The surface that the binder covered on its target, a bacterial tail protein, ran from the exposed edge of a beta strand across a hydrophobic patch to a stretch of prolines and aromatic residues, with acidic side chains at the margins. The 72-residue minibinder met it with one strand and two helices. Every structure and outcome described here was computed, and none was measured.

Target sequence: MGVKLGLDAVIKFKAGGQAGGGSWTEMPNVRDVTLNLEGSEADATRRGSGGWRAVLLAIQDAAVEFEMVWDTADAGFAAMRDSFLNREMVGLQVLDANDGEGLQADFQVMSFTRNEPLEEVITVSVTAKPTYSATPPSWIEPEGGGGGGGGS

Starting binder: SRRFSLHVNWREARPALKPAMKRYQRRYERERARLRASSSSSSSSEEEEQELWLRFIYAAMASAALELLASS

Computed backbone of the complex, before any changes:
């Protein structure tokens, strides 16, 4: 196999957000999951004298980005598209495995970009940012990891 | 002023993100309770809680990225 051996994470979604009435559903074929942070250098410089650490303290925005296959029949694809087009909140779980641990929060899809590489499957790049919600983010624990709280 | 961005692979950031989320989740719950106890208007309290939520998640993500950079 190459340098990368598949999925970086398992992403599940729930339309309408964490407090929605439905179930968490896995999005298949998700890859290249990254955490993206943005901030202002001017704000970081004014806050301290510590160099690169002071720059990180000025972080003002965060996003989760990933790539998925362009598949109009897939429910996860539709949920990301609809969140983007209709400006609707969507719950996301970013996990290390299907029954693993990770981040759960409410997000807004901020970009939804079709990629048409030559001689490769068509994909979409999704950027989702945490959005205002009455339901706080949480860390999902695996059942075998020594914690309560099962997610099924 | 210039803006900067930092891109971190999720799998690499995840181990640092867990303890950060736990710390900030505890802080969030305390501040939320304080806001609810002091607010006389539900709409004002709701907006403050939503902003607190957003600050909480940003702080956890920033803390995780800082820890990853310091360990590399």
């Amino acid at each position: 196999m190459g340098v990368k051996l598949g999925l970086d994470a398992v992403i599940k979604f729930k339309a309408g957000g964490q407090a929605g009435g439905g179930s968490w559903t896995e999005m298949p074929n998700v890859r290249d999951v990254t955490l993206n942070l943005e901030g202002s250098e001017a704000d970081a410089t004014r806050r301290g004298s510590g160099g690169w650490r002071a720059v990180l303290l000025a972080i003002q925005d965060a996003a989760v980005e990933f790539e998925m296959v362009w598949d109009t029949a897939d429910a996860g694809f539709a949920a990301m598209r609809d969140s983007f087009l209709n400006r609707e909140m969507v719950g996301l779980q970013v996990l290390d495995a299907n029954d693993g641990e990770g981040l759960q929060a409410d997000f807004q899809v901020m970009s939804f970009t079709r990629n048409e590489p030559l001689e490769e499957v068509i994909t979409v790049s999704v950027t989702a940012k945490p959005t205002y919600s009455a339901t706080p983010p949480s860390w999902i624990e695996p059942e075998g990891g020594g914690g309560g709280g099962g997610g099924s | 002023s210039r803006r900067f961005s930092l891109h971190v692979n999720w799998r690499e950031a995840r181990p640092a993100l867990k303890p950060a989320m736990k710390r900030y989740q505890r802080r969030y719950e305390r501040e939320r309770a304080r806001l609810r106890a002091s607010s006389s208007s539900s709409s004002s309290s709701e907006e403050e809680e939503q902003e607190l939520w957003l600050r909480f998640i940003y702080a956890a993500m920033a803390s995780a990225a800082l820890e990853l950079l310091a360990s590399s």

The binder's strand paired with the target's backbone from Leu35 to Glu41. Its first helix lay over target Leu103 and Trp139, and its second reached from target Tyr132 toward Leu56. Each mutant was made from, and compared with, the best design so far, called the parent sequence.

The first mutant combined L17F and A70E. Binder Leu17, in the first helix, rested on target Trp139, while Ala70, in the second, grazed target Trp52. Considered together, the edits tended to worsen predicted binding. Phe17 added target Leu35 and Glu70 settled against Trp52, so the contacts did not explain the setback.

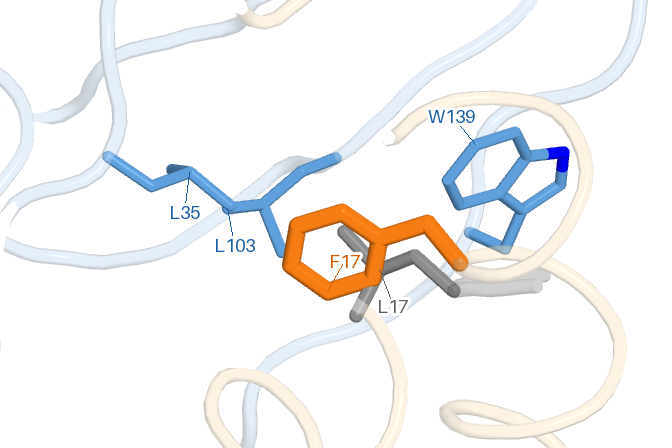
L17F beside target Leu35, Leu103 and Trp139, with the old side chain gray, the new one orange and target residues blue. The close-ups each come from a single predicted structure, whose polar contacts are dashed; a bond that most other predictions lack is treated as absent in the text.

R2Y replaced a strand arginine that formed a salt bridge with target Glu41, and Q50F a second-helix glutamine lying against target Tyr132 and Ser133. After these edits, the binder was predicted to bind more loosely. Tyr2 kept the backbone hydrogen bond but lost the charge pairing, a plausible cost, and Phe50 touched only Tyr132.

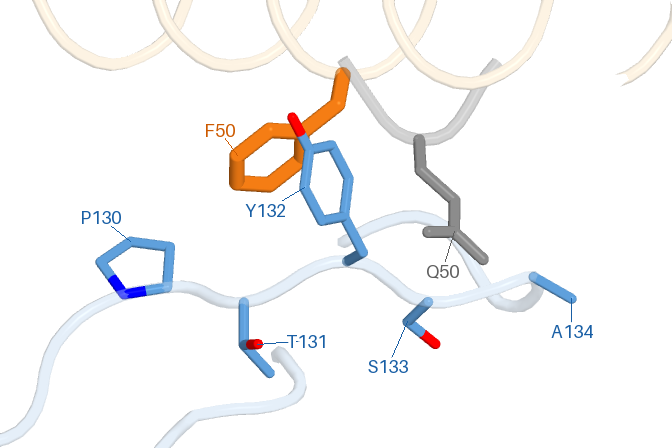
Q50F with the target stretch from Pro130 to Ala134.

R3N altered a strand residue salt-bridged to target Glu38. It came with W10S in the first helix, where tryptophan nestled among target Ala9, Val33, Val94 and Leu103. Introducing both sharply lowered predicted binding. Asn3 only skimmed the target, and Ser10 hydrogen-bonded to Val33 but no longer reached Ala9, Val94 or Leu103. A vacated hydrophobic pocket and a broken salt bridge may both have contributed.

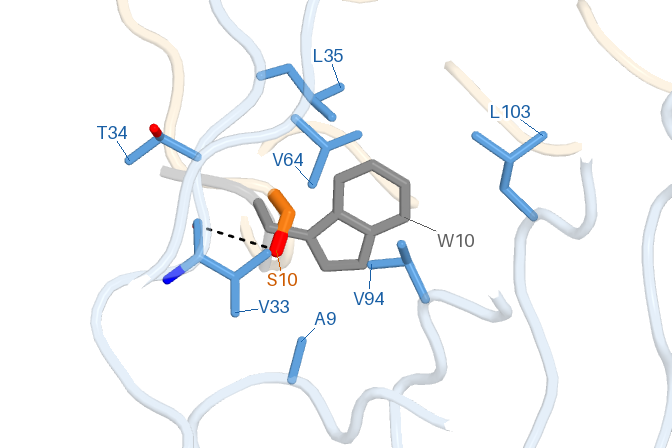
W10S among target Ala9, Val33, Leu35, Val94 and Leu103.

M61F and L66R both lay in the second helix, where Met61 touched target Leu35 and Ala62, and Leu66 touched target Trp52 and Leu56. This pair tended to improve predicted binding, and both edits entered the parent sequence. Phe61 kept the methionine's partners and added target Leu37, Leu103 and Pro130, while Arg66 lay against target Leu57. The broad, rigid ring probably filled the hydrophobic patch more fully, although arginine's long stem can also pack against a leucine, and neither edit was tested alone.

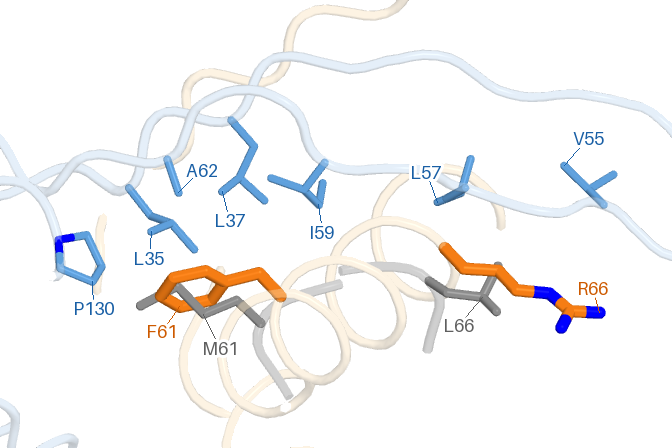
M61F and L66R with target Leu35, Leu37, Leu57, Ala62 and Pro130.

R3H and F4N changed neighbors on the strand. Arg3 now hydrogen-bonded to target Gln60, and Phe4 covered target Gly39, Ser40, Leu57 and Ile59. After the edits, the modelled binder likely held on less tightly. His3 made only glancing contact, and Asn4 retained just the backbone bond to Gly39, suggesting that strand pairing needed support from side chains.

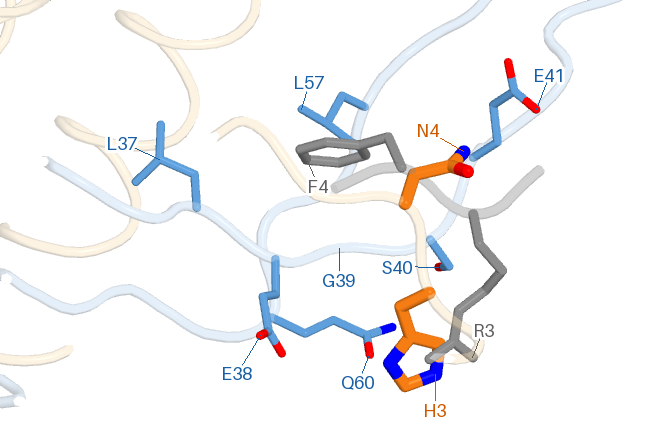
F4N and R3H with target Leu37 through Glu41, Leu57 and Gln60.

Q25I and Q50L made a glutamine in each helix hydrophobic. Gln25 had touched target Ser138, and Gln50 target Ser133. Introducing them reduced predicted affinity. Ile25 added target Pro137 and Leu50 added target Tyr132, but binder Met21 slipped away from Pro137 and Ser138. The new packing may have come at the expense of the old.

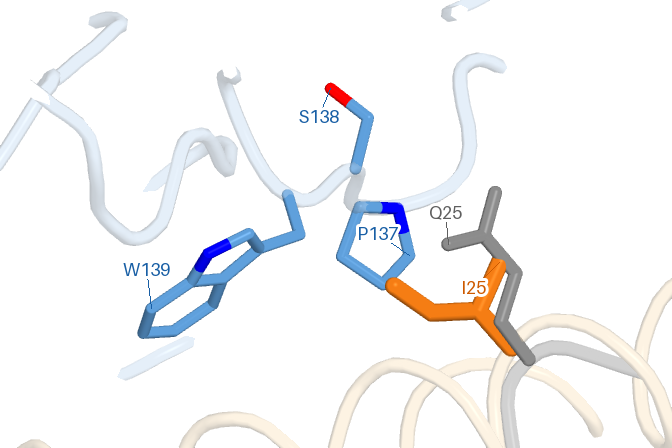
Q25I beside target Pro137, Ser138 and Trp139.

W10F put a smaller aromatic into the target pocket around Val33, Val94 and Leu103, while I57L reshaped a second-helix residue resting on target Pro130 and Pro137. Taken together, they tended to leave predicted binding alone and were not kept. Phe10 still touched Val33 and Val94, trading its other partners for target Leu95, Gly102 and Trp139, and Leu57 held both prolines. Each site apparently tolerated a side chain of similar character.

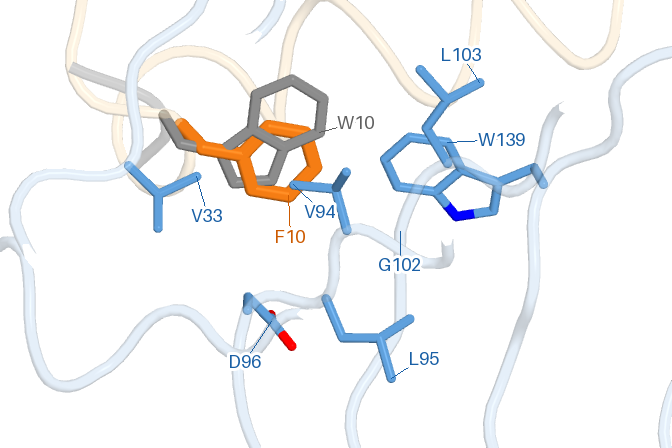
W10F among target Val33, Val94, Leu95, Gly102 and Trp139.

L6F enlarged a strand residue lying on target Leu37. K18R replaced a first-helix lysine that leaned on target Trp139 and paired with target Glu101 and Glu141. After both edits, the binder was expected to bind more weakly. Phe6 found no new partner, and Arg18 kept Glu101 and Trp139 but lost Glu141. Hydrogen bonds from binder Ser5 and Asn9 also disappeared, so the extra bulk may have disturbed the fit.

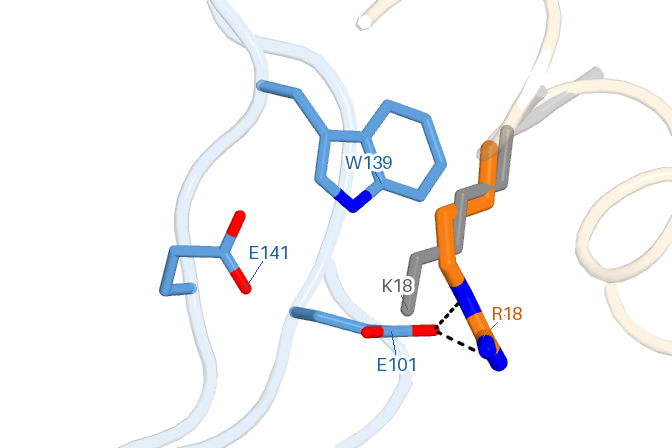
K18R with target Glu101, Trp139 and Glu141.

R3W and L6A exchanged the strand residues that engaged target Gln60 and Leu37, respectively. Introducing them greatly lowered computed affinity. Trp3 lay over target Gly39 and Ser40 without the hydrogen bond to Gln60, and Ala6 kept its backbone bond but stopped packing against Leu37. A ring laid on such small residues probably could not repay those losses.

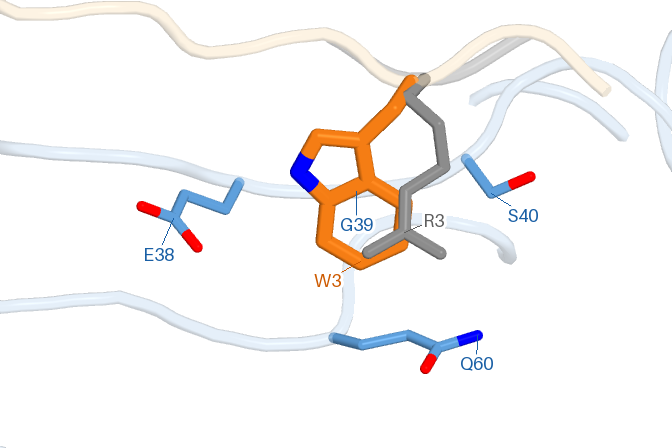
R3W near target Glu38, Gly39, Ser40 and Gln60.

H7L removed a strand histidine hydrogen-bonded to target Asn36, and M21W enlarged a first-helix methionine seated among target Leu103, Pro137, Ser138 and Trp139. Considered as a pair, they tended to weaken modelled binding. Leu7 touched target Thr34 and Asn36 but could not supply the hydrogen bond, while Trp21 reached only the same partners as methionine. Either the missing polar contact or crowding could have been responsible.

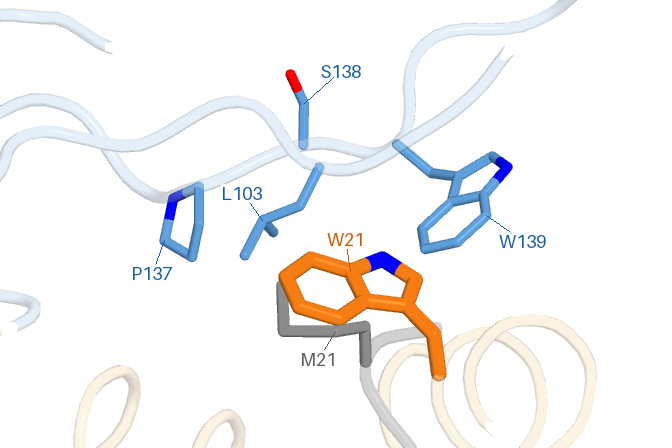
M21W against target Leu103, Pro137, Ser138 and Trp139.

R3V took away the strand arginine bonded to target Gln60, and L17H made the leucine on target Trp139 more polar. After these edits, predicted binding was far weaker. The binder could not be placed reliably on the target, leaving no trustworthy new contacts to explain the result.

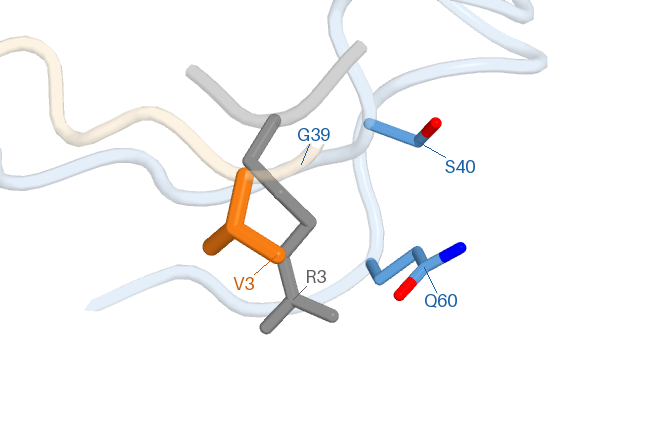
R3V with target Gly39, Ser40 and Gln60.

R30E reversed the charge of a first-helix residue with no lasting target contact, and Q50E put an acid where glutamine met target Ser133. Introducing them left predicted binding about the same, and the parent sequence stood. Glu30 also stayed clear of the interface, and Glu50 shifted to target Tyr132. Both positions seemed peripheral enough to accept a negative charge.

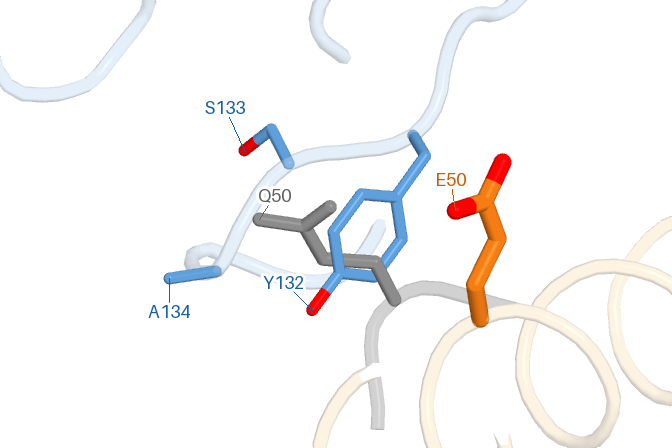
Q50E beside target Tyr132, Ser133 and Ala134.

R14F replaced a first-helix arginine that touched target Trp139 and formed salt bridges with target Asp96 and Glu101. I57G deleted the side chain on target Pro130 and Pro137. The combination tended to worsen computed binding. Phe14 met target Leu95, Asp96 and Trp139 without the salt bridges, and Gly57 made no consistent contact. Glycine both removes packing and destabilizes helices, a possible cause that could not be separated from the effect of R14F.

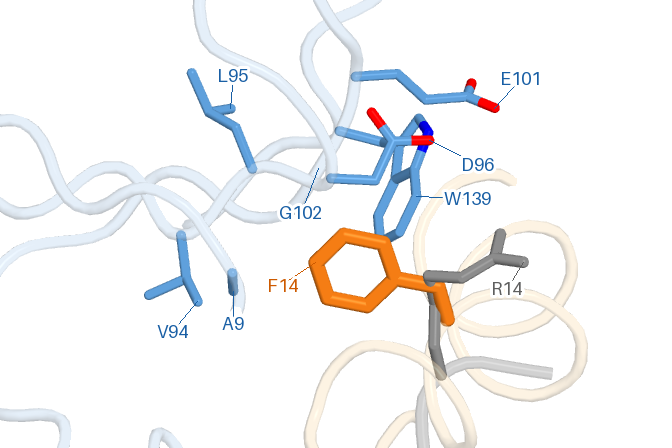
R14F among target Leu95, Asp96, Glu101 and Trp139.

K18N shortened the lysine that engaged target Glu101, Trp139 and Glu141, and R66V shortened the arginine on target Leu57. After the two edits, the binder was predicted to bind much more loosely. Asn18 still touched Trp139 but offered only a hydrogen bond to Glu101 in place of the salt bridges. Val66 moved to target Leu56, and binder Phe4 also left Leu57. Lost charge pairing and an uncovered leucine were both plausible causes.

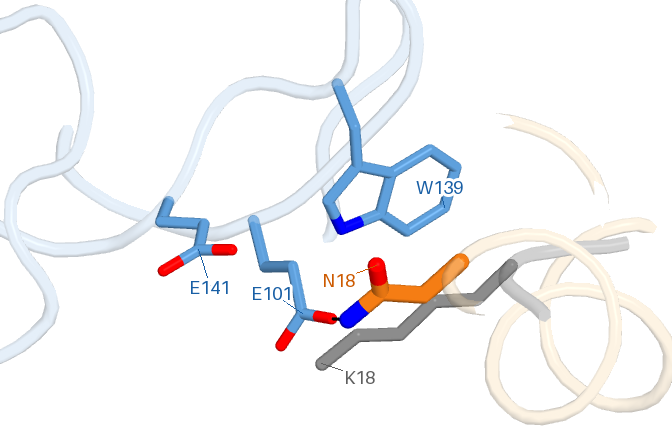
K18N with target Glu101, Trp139 and Glu141.

R14N neutralized the arginine paired with target Asp96 and Glu101, while M21L put a branched side chain where methionine met target Leu103 and Pro137 through Trp139. Introducing them lowered expected binding. Asn14 touched Trp139 and hydrogen-bonded to the backbone of Glu101, and Leu21 kept the methionine's partners. Leucine may have fitted less comfortably than flexible methionine, but the contacts did not settle the cause.

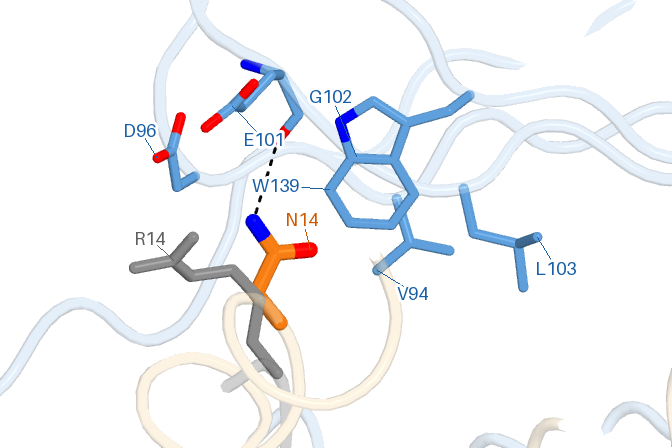
R14N near target Asp96, Glu101, Gly102 and Trp139.

R14A cut the same arginine, with its salt bridges and its contact to target Trp139, back to a methyl group. L54V trimmed a second-helix leucine on target Pro130 and Tyr132. Considered together, they tended to strengthen predicted binding, and both joined the parent sequence. Ala14 only brushed Trp139 and Val54 kept just Tyr132. Elsewhere, binder Tyr24 gained a hydrogen bond to the backbone of target Pro137, and binder Phe61 reached target Ile59. Smaller side chains may have let the helices settle differently, and the arginine's salt bridges were evidently dispensable in this setting.

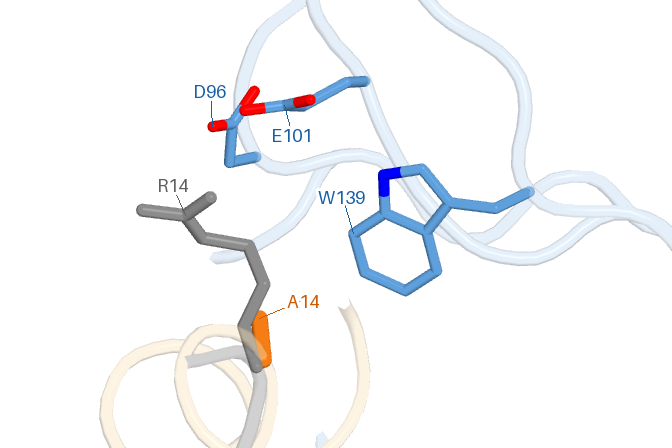
R14A with target Asp96, Glu101 and Trp139.

K18Y and M21W placed large aromatics in the first helix, where Lys18 paired with target Glu101, Met21 lay on target Leu103, and both touched target Trp139. After these edits, modelled binding was much weaker. Tyr18 kept Trp139 and hydrogen-bonded to target Glu141 but lost the salt bridge. Trp21 gained no partners, and binder Tyr24 came away from target Pro137. Crowding may have compounded the loss of charge.

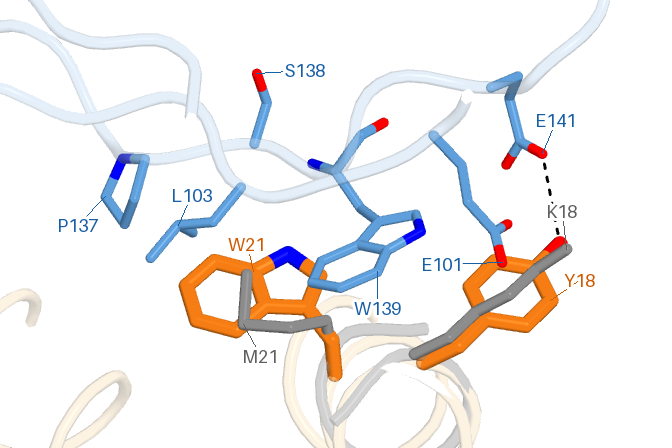
M21W and K18Y with target Glu101, Leu103, Pro137, Trp139 and Glu141.

The best design overall carried R14A, L54V, M61F and L66R. It was predicted to bind far better than the starting binder, with a confidently modelled interface.

Final binder: SRRFSLHVNWREAAPALKPAMKRYQRRYERERARLRASSSSSSSSEEEEQELWVRFIYAAFASAARELLASS

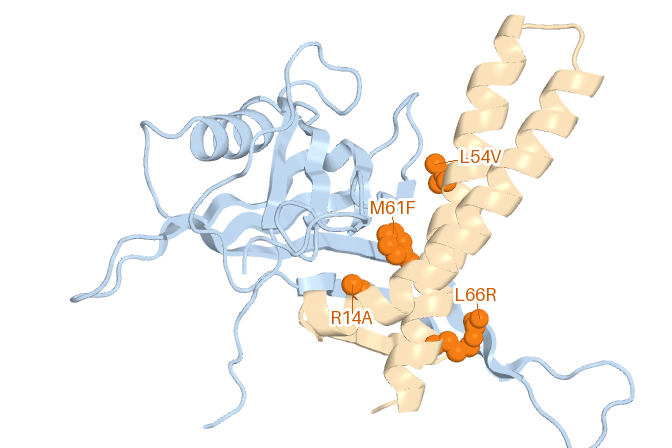
The whole final complex, with the target pale blue, the binder pale orange and side chains that differ from the start as orange spheres.

The predictions favored a binder strand paired with the target's edge and supported by side chains: hydrophobic Phe4 and Leu6 over target Leu57, Ile59 and Leu37, and polar Arg2, Arg3 and His7 facing target Glu41, Gln60 and Asn36. In the first helix, they favored an aromatic at position 10, Leu17 and flexible Met21 against target Trp139, Lys18 beside target Glu101, and Tyr24 bonded to target Pro137. In the second, Trp53 and an aliphatic residue at 57 covered the target's prolines, with Phe61 on the hydrophobic patch and Arg66 along target Leu57. Small residues at binder positions 14 and 54 were favored jointly.

Because edits came in pairs, these preferences for single positions remained inferences. On that evidence, the changes to avoid were replacing binder Arg3 or Lys18, stripping hydrophobic bulk from positions 4, 6, 10 or 57, and adding large rings at 6, 17 or 21, where slimmer side chains already fitted.